A nanobody against a helix-turn-helix transcriptional regulator from Actinomycetes

Target sequence, possibly a single domain of the regulator: MDTNRARPWTTKEASEATGIPVGTLNYWRHIGAGPAYAKVGRKVLYDPATVWAWIDAHQRDPEAVGA

Starting nanobody sequence: QVQLQESGGGLVQAGSSLRLACAATGSSVSDLVMGWYRQAPGKQRGMVAIILRNGSTHYADSVKGRFTISRDNAKNTVYLQMNSLKPEDTATYYCHAYAISYYGGGVGYTHYWGQGTQVTVSS

A model of the two together, with the target as the first chain:
């Protein structure tokens, strides 16, 4: 068992944790933007630490992040 | 390289408080995205609290209002104040740091984990 990874988030869980709407996360994946994710079969999985790092890296321009 | 050392865990009764500390070496805590994760037996490691480089904080729903993450740059340490502890908070608590490095053609990402500190809450 890989003990050095946090439990991944579904898109809904990522949205609930971060406040980013599900539709925004879906759109970003469609256009190749947003936090990195993995696709396992039909499931989309986000690593929580990676999501928070992505948000941190995009804090410099609220219009670019929150539009 | 970043190294993380957790402390402050223990056995306490429900309703008690504990304060966990994560001392960092190898980088300033103000340059890292830091947080606390926890893992109970038979479960995956889950996010508890995060503090971003700009100081904003985020929490899992299960701990909101009870836990507070904070950062002391002078001591190069991140804390988790845990109040109103419940038996379901029993877990190994891990400090995590996410370092973002910038270089000419890209961005580097590195995860760092501490070894964990045990928190046990009896009813």
């Amino acid at each position: 068992m890989d003990t050095n990874r946090a439990r991944p988030w579904t898109t809904k869980e990522a949205s609930e944790a971060t406040g980013i709407p599900v539709g925004t996360l879906n759109y970003w994946r469609h256009i190749g933007a947003g936090p990195a994710y993995a696709k396992v079969g039909r499931k989309v999985l986000y690593d929580p630490a990676t999501v928070w790092a992505w948000i941190d890296a995009h804090q410099r321009d609220p219009e670019a992040v929150g539009a | 390289q970043v190294q993380l050392q957790e402390s402050g865990g223990g056995l306490v009764q429900a309703g008690s408080s504990l304060r966990l500390a994560c001392a960092a070496t190898g980088s300033s805590v103000s340059d890292l995205v830091m947080g606390w994760y926890r893992q109970a037996p038979g479960k995956q490691r889950g996010m508890v609290a995060i503090i971003l480089r700009n100081g904003s904080t985020h929490y899992a729903d299960s701990v909101k209002g009870r836990f507070t993450i904070s950062r002391d740059n002078a001591k190069n340490t991140v804390y988790l104040q845990m109040n109103s502890l419940k038996p379901e908070d029993t877990a190994t608590y891990y400090c995590h740091a996410y370092a973002i490095s910038y270089y000419g053609g890209g961005v580097g990402y590195t995860h760092y984990w501490g070894q964990g500190t045990q928190v046990t809450v009896s009813s």

The site comprises a target helix running from Pro48 to Arg60 and a loop near the N-terminus. At the start, the nanobody's CDR residues meet Trp52, Ala53, Asp56 and Ala57 on the helix, while its framework holds Asn4, Ala6 and Arg7 in the loop. Numbering is sequential along each chain and follows no antibody scheme. All structures and outcomes here are computed, and none has been measured.

1. The first mutant combines H58I in CDR2 with I100G in CDR3, and it comes out behind in the prediction. Originally, His58 rests against target Trp52 and Ile100 against target Ala57. The mutant has no reliable placement on the target. Losing ring contact with the tryptophan or loosening CDR3 with glycine could be responsible, but the two cannot be separated. Neither change is kept.

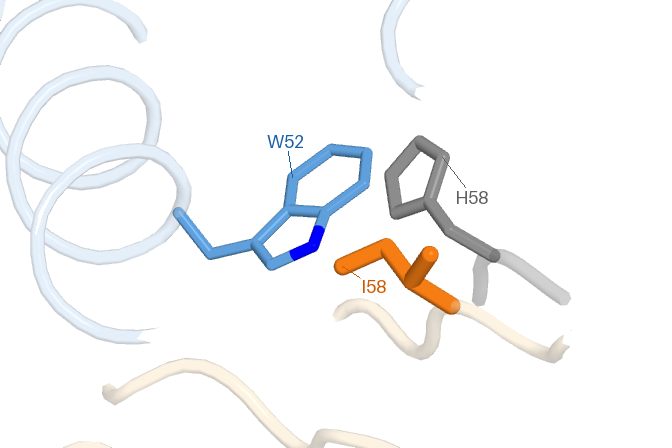
H58I beside target Trp52, with the old side chain gray, the new one orange and target residues blue. Here and below, any dashes link polar atoms that lie close in one sampled model; only those that persist from model to model count as bonds in the text.

2. S56R in CDR2 leaves predicted affinity about the same. Neither serine nor arginine makes a lasting contact, which suggests that the position lies outside the main interface. Nanobody Asn54 gains a hydrogen bond to target Gln59 and nanobody His111 meets target Ala49, without clear benefit. Ser56 stays.

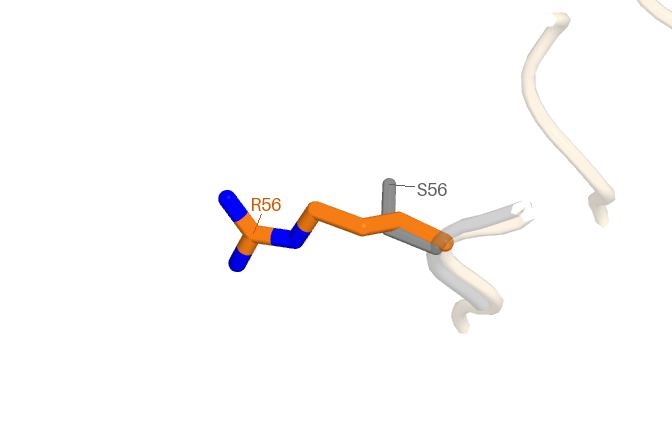
S56R, with no target residue near enough to be drawn.

3. With L52R in CDR2, predicted affinity falls. Leu52 lies against target Trp52 and Asp56, whereas the arginine mutant finds no dependable binding arrangement. Although the aspartate offers an opposite charge, a long, charged side chain is probably a poor substitute for leucine's compact hydrocarbon surface. Leu52 is retained.

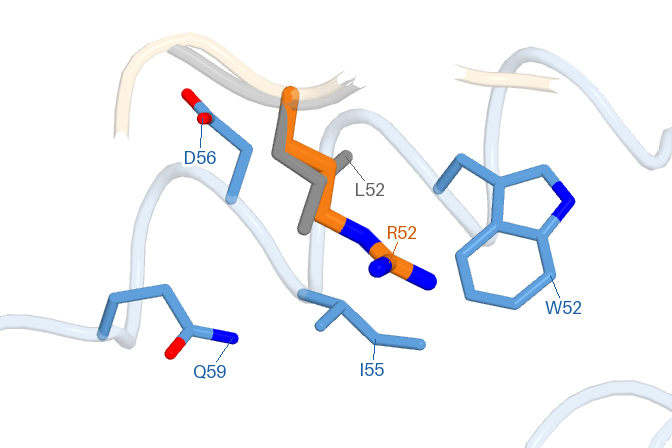
L52R laid onto the earlier design's pose, near target Trp52, Ile55, Asp56 and Gln59.

4. The I100A mutant is predicted to bind more tightly. Alanine gives up isoleucine's contact with target Ala57 and makes no lasting one of its own. However, the nanobody shifts, bringing its Met47 against target Trp9 and its His111 against target Ala49. Removing bulk from CDR3 may let the rest of the surface settle better. This becomes the working design.

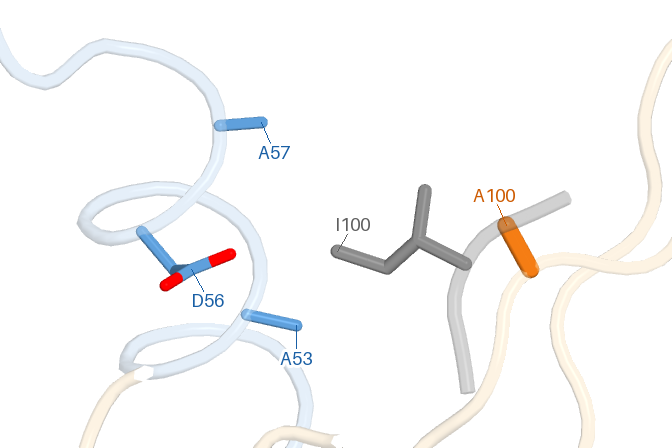
I100A near target Ala53, Asp56 and Ala57.

5. Two CDR2 changes, I50V and R53T, together raise predicted affinity. Val50 preserves contact with target Trp52, which nanobody Val33 now also reaches. Thr53 keeps arginine's backbone hydrogen bond and packing with target Asp56, but trades the salt bridge for another hydrogen bond. A short hydroxyl-bearing side chain may suit this carboxylate, though neither change can be credited alone. Both enter the working design.

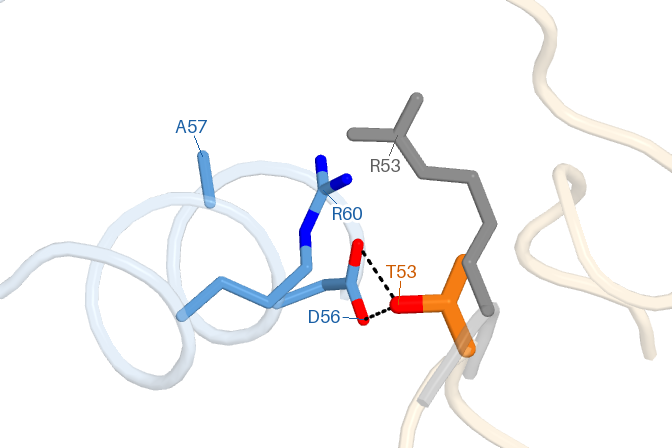
R53T near target Asp56, Ala57 and Arg60.

6. N54V in CDR2 is predicted to bind more weakly. In the working design, Asn54 hydrogen-bonds to target Gln59; valine cannot, and leans against target Arg60 instead. Nanobody Tyr98 gains contact with target Thr50, but the Val33 contact with target Trp52 and the His111 contact with target Ala49 disappear. A nonpolar branch seems ill suited to these polar surroundings, and Asn54 stays.

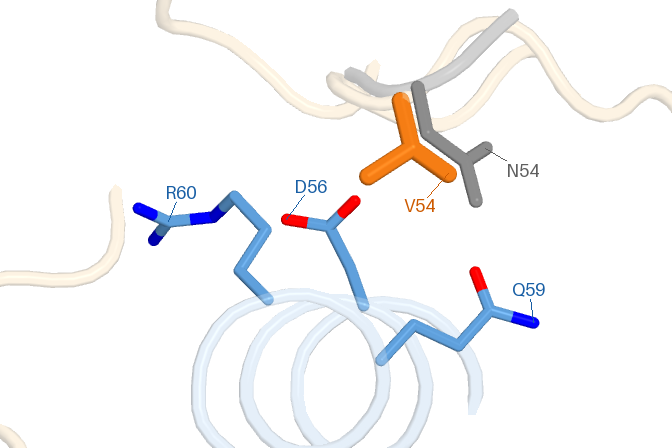
N54V near target Asp56, Gln59 and Arg60.

7. Pairing V50E with T53S puts the mutant far behind in the prediction. The nanobody binds in a different orientation: Glu50 leaves target Trp52 for a salt bridge with Arg60, and Ser53 hydrogen-bonds to target Gln59 instead of Asp56. A charge may be unwelcome against the tryptophan ring, although the serine could also contribute. Both changes are dropped.

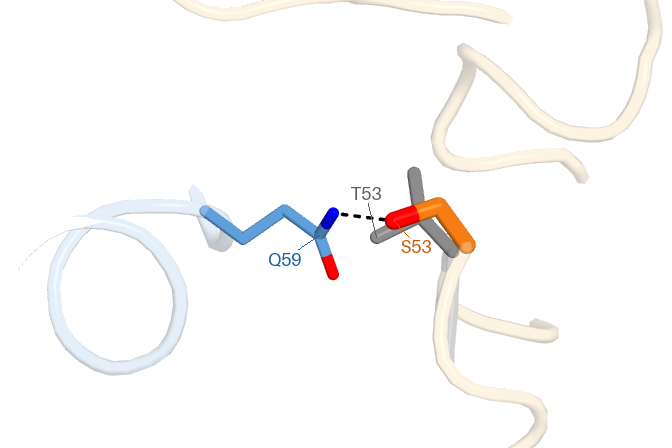
T53S near target Gln59, with the old binder laid onto the new pose.

8. Predicted affinity falls with T53V. Valine resembles threonine in shape, keeps the backbone hydrogen bond and packing with target Asp56, and also touches Arg60. It lacks the hydroxyl, however, so the second hydrogen bond to Asp56 goes, as does the contact of nanobody Val33 with target Trp52. This near match in size suggests that the hydroxyl matters. Thr53 remains.

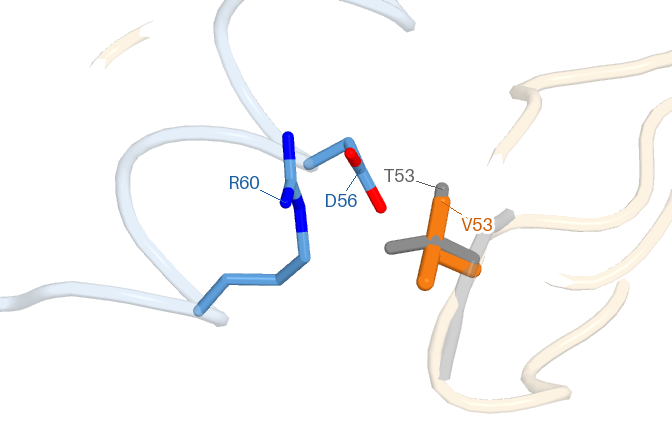
T53V near target Asp56 and Arg60.

9. L52Y is predicted to bind far more weakly. Leucine's contacts with target Trp52 and Asp56 give way to a complex that cannot be placed with confidence. Tyrosine, like arginine, is larger than leucine, so the space against the helix may be too restricted for either. The working design is unchanged.

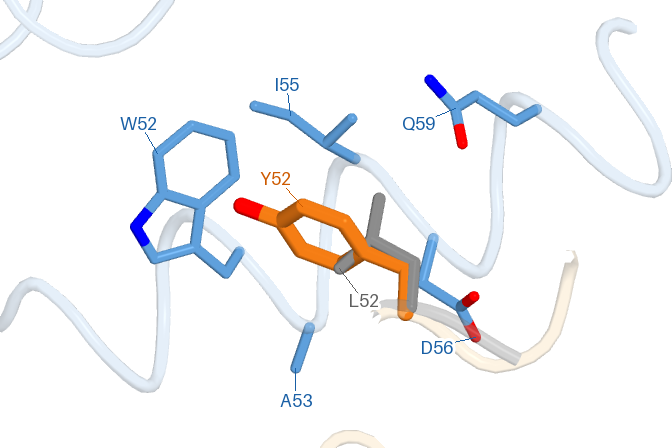
L52Y laid onto the earlier design's pose, near target Trp52, Ala53, Ile55, Asp56 and Gln59.

10. N54D comes out about level in the prediction. Aspartate loses the hydrogen bond to target Gln59 and only grazes that residue and Asp56. The bond therefore appears dispensable, and valine's disadvantage here may owe more to its branched, nonpolar shape. Asn54 is kept.

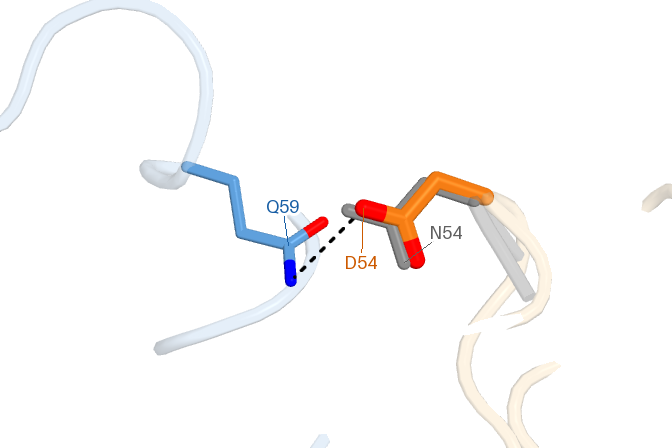
N54D near target Gln59.

11. With Y98I in CDR3, predicted affinity rises sharply. Tyrosine touches target Ala53, whereas isoleucine covers both Ala49 and Ala53, and nanobody Tyr109 now settles against target Thr50 and Ala53. Nanobody His96 and His111 lose contact with Ala49, and Val33 with target Trp52. An aliphatic side chain plausibly fits the two alanines, a helical turn apart, better than a broad ring does. This is the new working design.

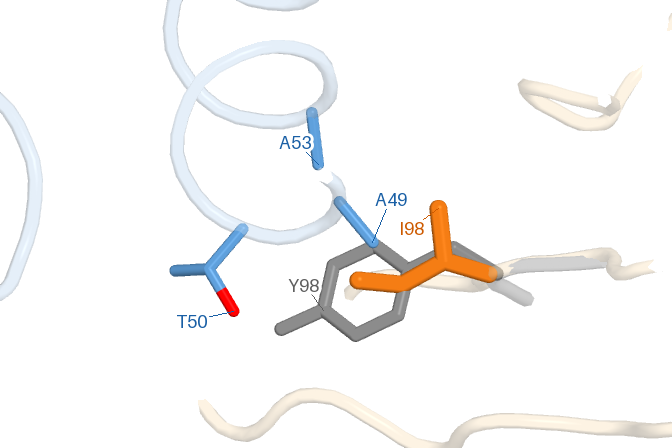
Y98I near target Ala49, Thr50 and Ala53.

12. The mutant carrying L52I and Y102F falls far behind in the prediction. Ile52 retains target Asp56 but loses Trp52. In CDR3, Tyr102 only brushes target Ala57, while Phe102 contacts Ala57, Arg60, Asp61 and Ala64. Nanobody Val107 reaches target Val65, Tyr109 exchanges target Thr50 for Ala57, and Trp113 releases target Asn4. Contacts gained toward the target's C-terminus apparently fail to repay these losses, though neither change is isolated. Both are discarded.

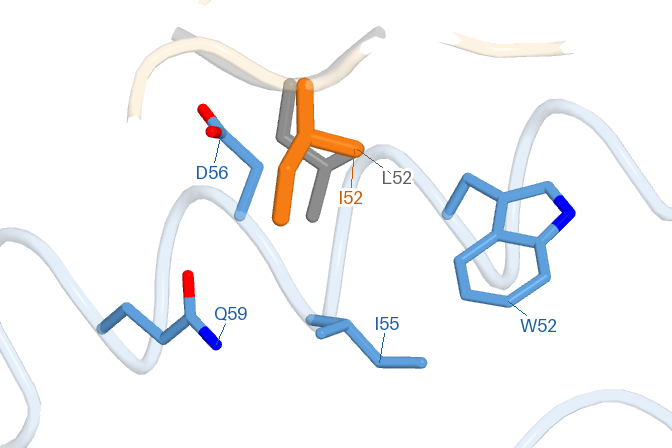
L52I near target Trp52, Ile55, Asp56 and Gln59.

13. N54Q together with I98F lowers predicted affinity steeply. Gln54 loses the hydrogen bond to target Gln59, merely skimming it, Asp56 and Arg60. Phe98, like the original tyrosine, touches target Ala53 but not Ala49, and nanobody Tyr109 leaves target Thr50. This is consistent with a ring fitting poorly at position 98, but glutamine may share the cost. Neither is adopted.

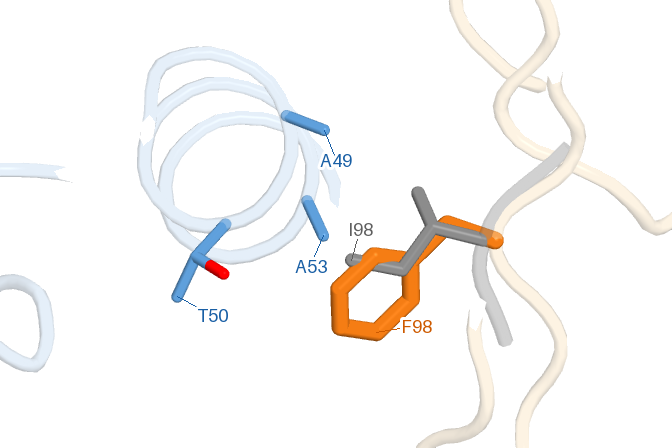
I98F near target Ala49, Thr50 and Ala53.

14. The I98V mutant is predicted to bind more weakly. One carbon shorter, valine keeps target Ala53 but loses Ala49, and nanobody Tyr109 again leaves target Thr50. Nanobody His96 and His111 return to Ala49, and His111 hydrogen-bonds to Thr50, without making up the difference. Isoleucine's extra reach appears to count, and it stays.

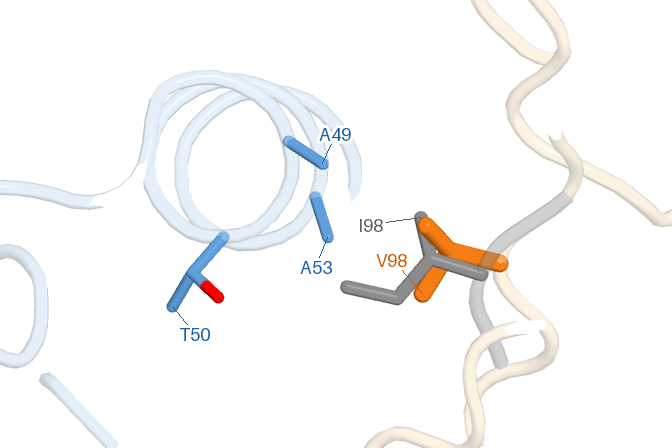
I98V near target Ala49, Thr50 and Ala53.

15. V33R in CDR1, combined with Y102I, comes out far behind in the prediction. In the working design, Val33 sits against target Asp56 and Tyr102 lightly touches target Ala57; the mutant has no trustworthy docked position. Arginine may crowd the helix despite its complementary charge, but the effect of Ile102 is unknown. Neither change is carried forward.

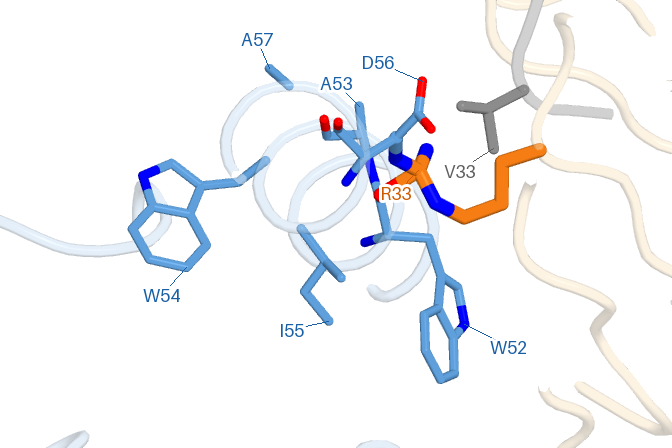
V33R near the target helix from Trp52 to Ala57.

16. S56M makes little difference to predicted affinity. Serine now just grazes target Gln59, and methionine does no more. As with arginine, a longer side chain seems to find nothing useful at this edge of the interface. Ser56 remains.

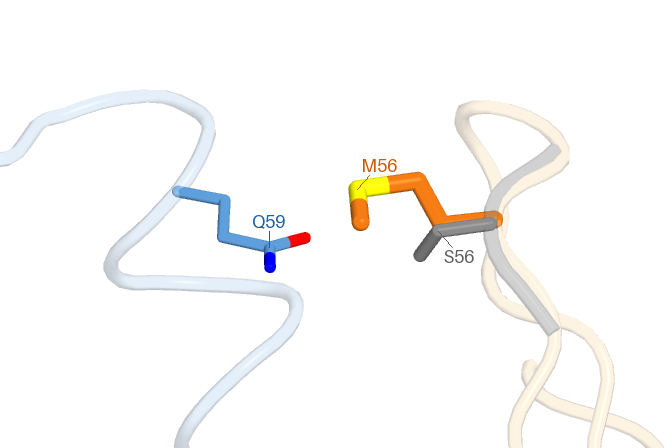
S56M near target Gln59.

The best design overall is mutant 11, which carries I50V, R53T, Y98I and I100A. It comes out far ahead of the starting nanobody in the prediction, with a confidently modelled interface.

Final nanobody sequence: QVQLQESGGGLVQAGSSLRLACAATGSSVSDLVMGWYRQAPGKQRGMVAVILTNGSTHYADSVKGRFTISRDNAKNTVYLQMNSLKPEDTATYYCHAIAASYYGGGVGYTHYWGQGTQVTVSS

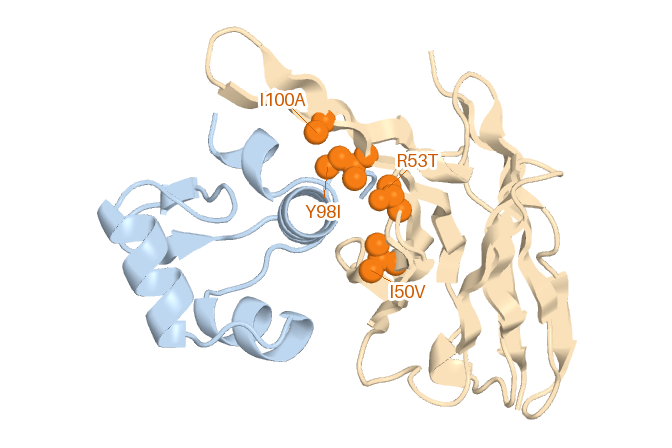
The whole final complex, with the target pale blue, the nanobody pale orange and side chains that differ from the start as orange spheres.

On this target, the predictions favor close-fitting side chains along the helix. The nanobody does best with isoleucine at 98, spanning target Ala49 and Ala53 alongside Tyr109, and with a small alanine at 100. Its Met47, Val50, Leu52 and His58 give target Trp52 a largely nonpolar surface. Target Asp56 is met by Val33, Leu52 and the hydrogen-bonding Thr53. Nanobody position 54 suits a small polar residue, while 56 tolerates varied side chains. Framework residues Tyr37, Gln44, Arg45 and Trp113 hold the target's N-terminal loop, though their importance is untested.

The predictions disfavor arginine or tyrosine at nanobody position 52, valine at 53 or 54, and a ring or a shorter branch at 98. Charges at 33 and 50 also warrant caution, although each appears only alongside another change. New salt bridges and added contacts are not favored when they come at the expense of the fit around target Ala49, Trp52, Ala53 and Asp56.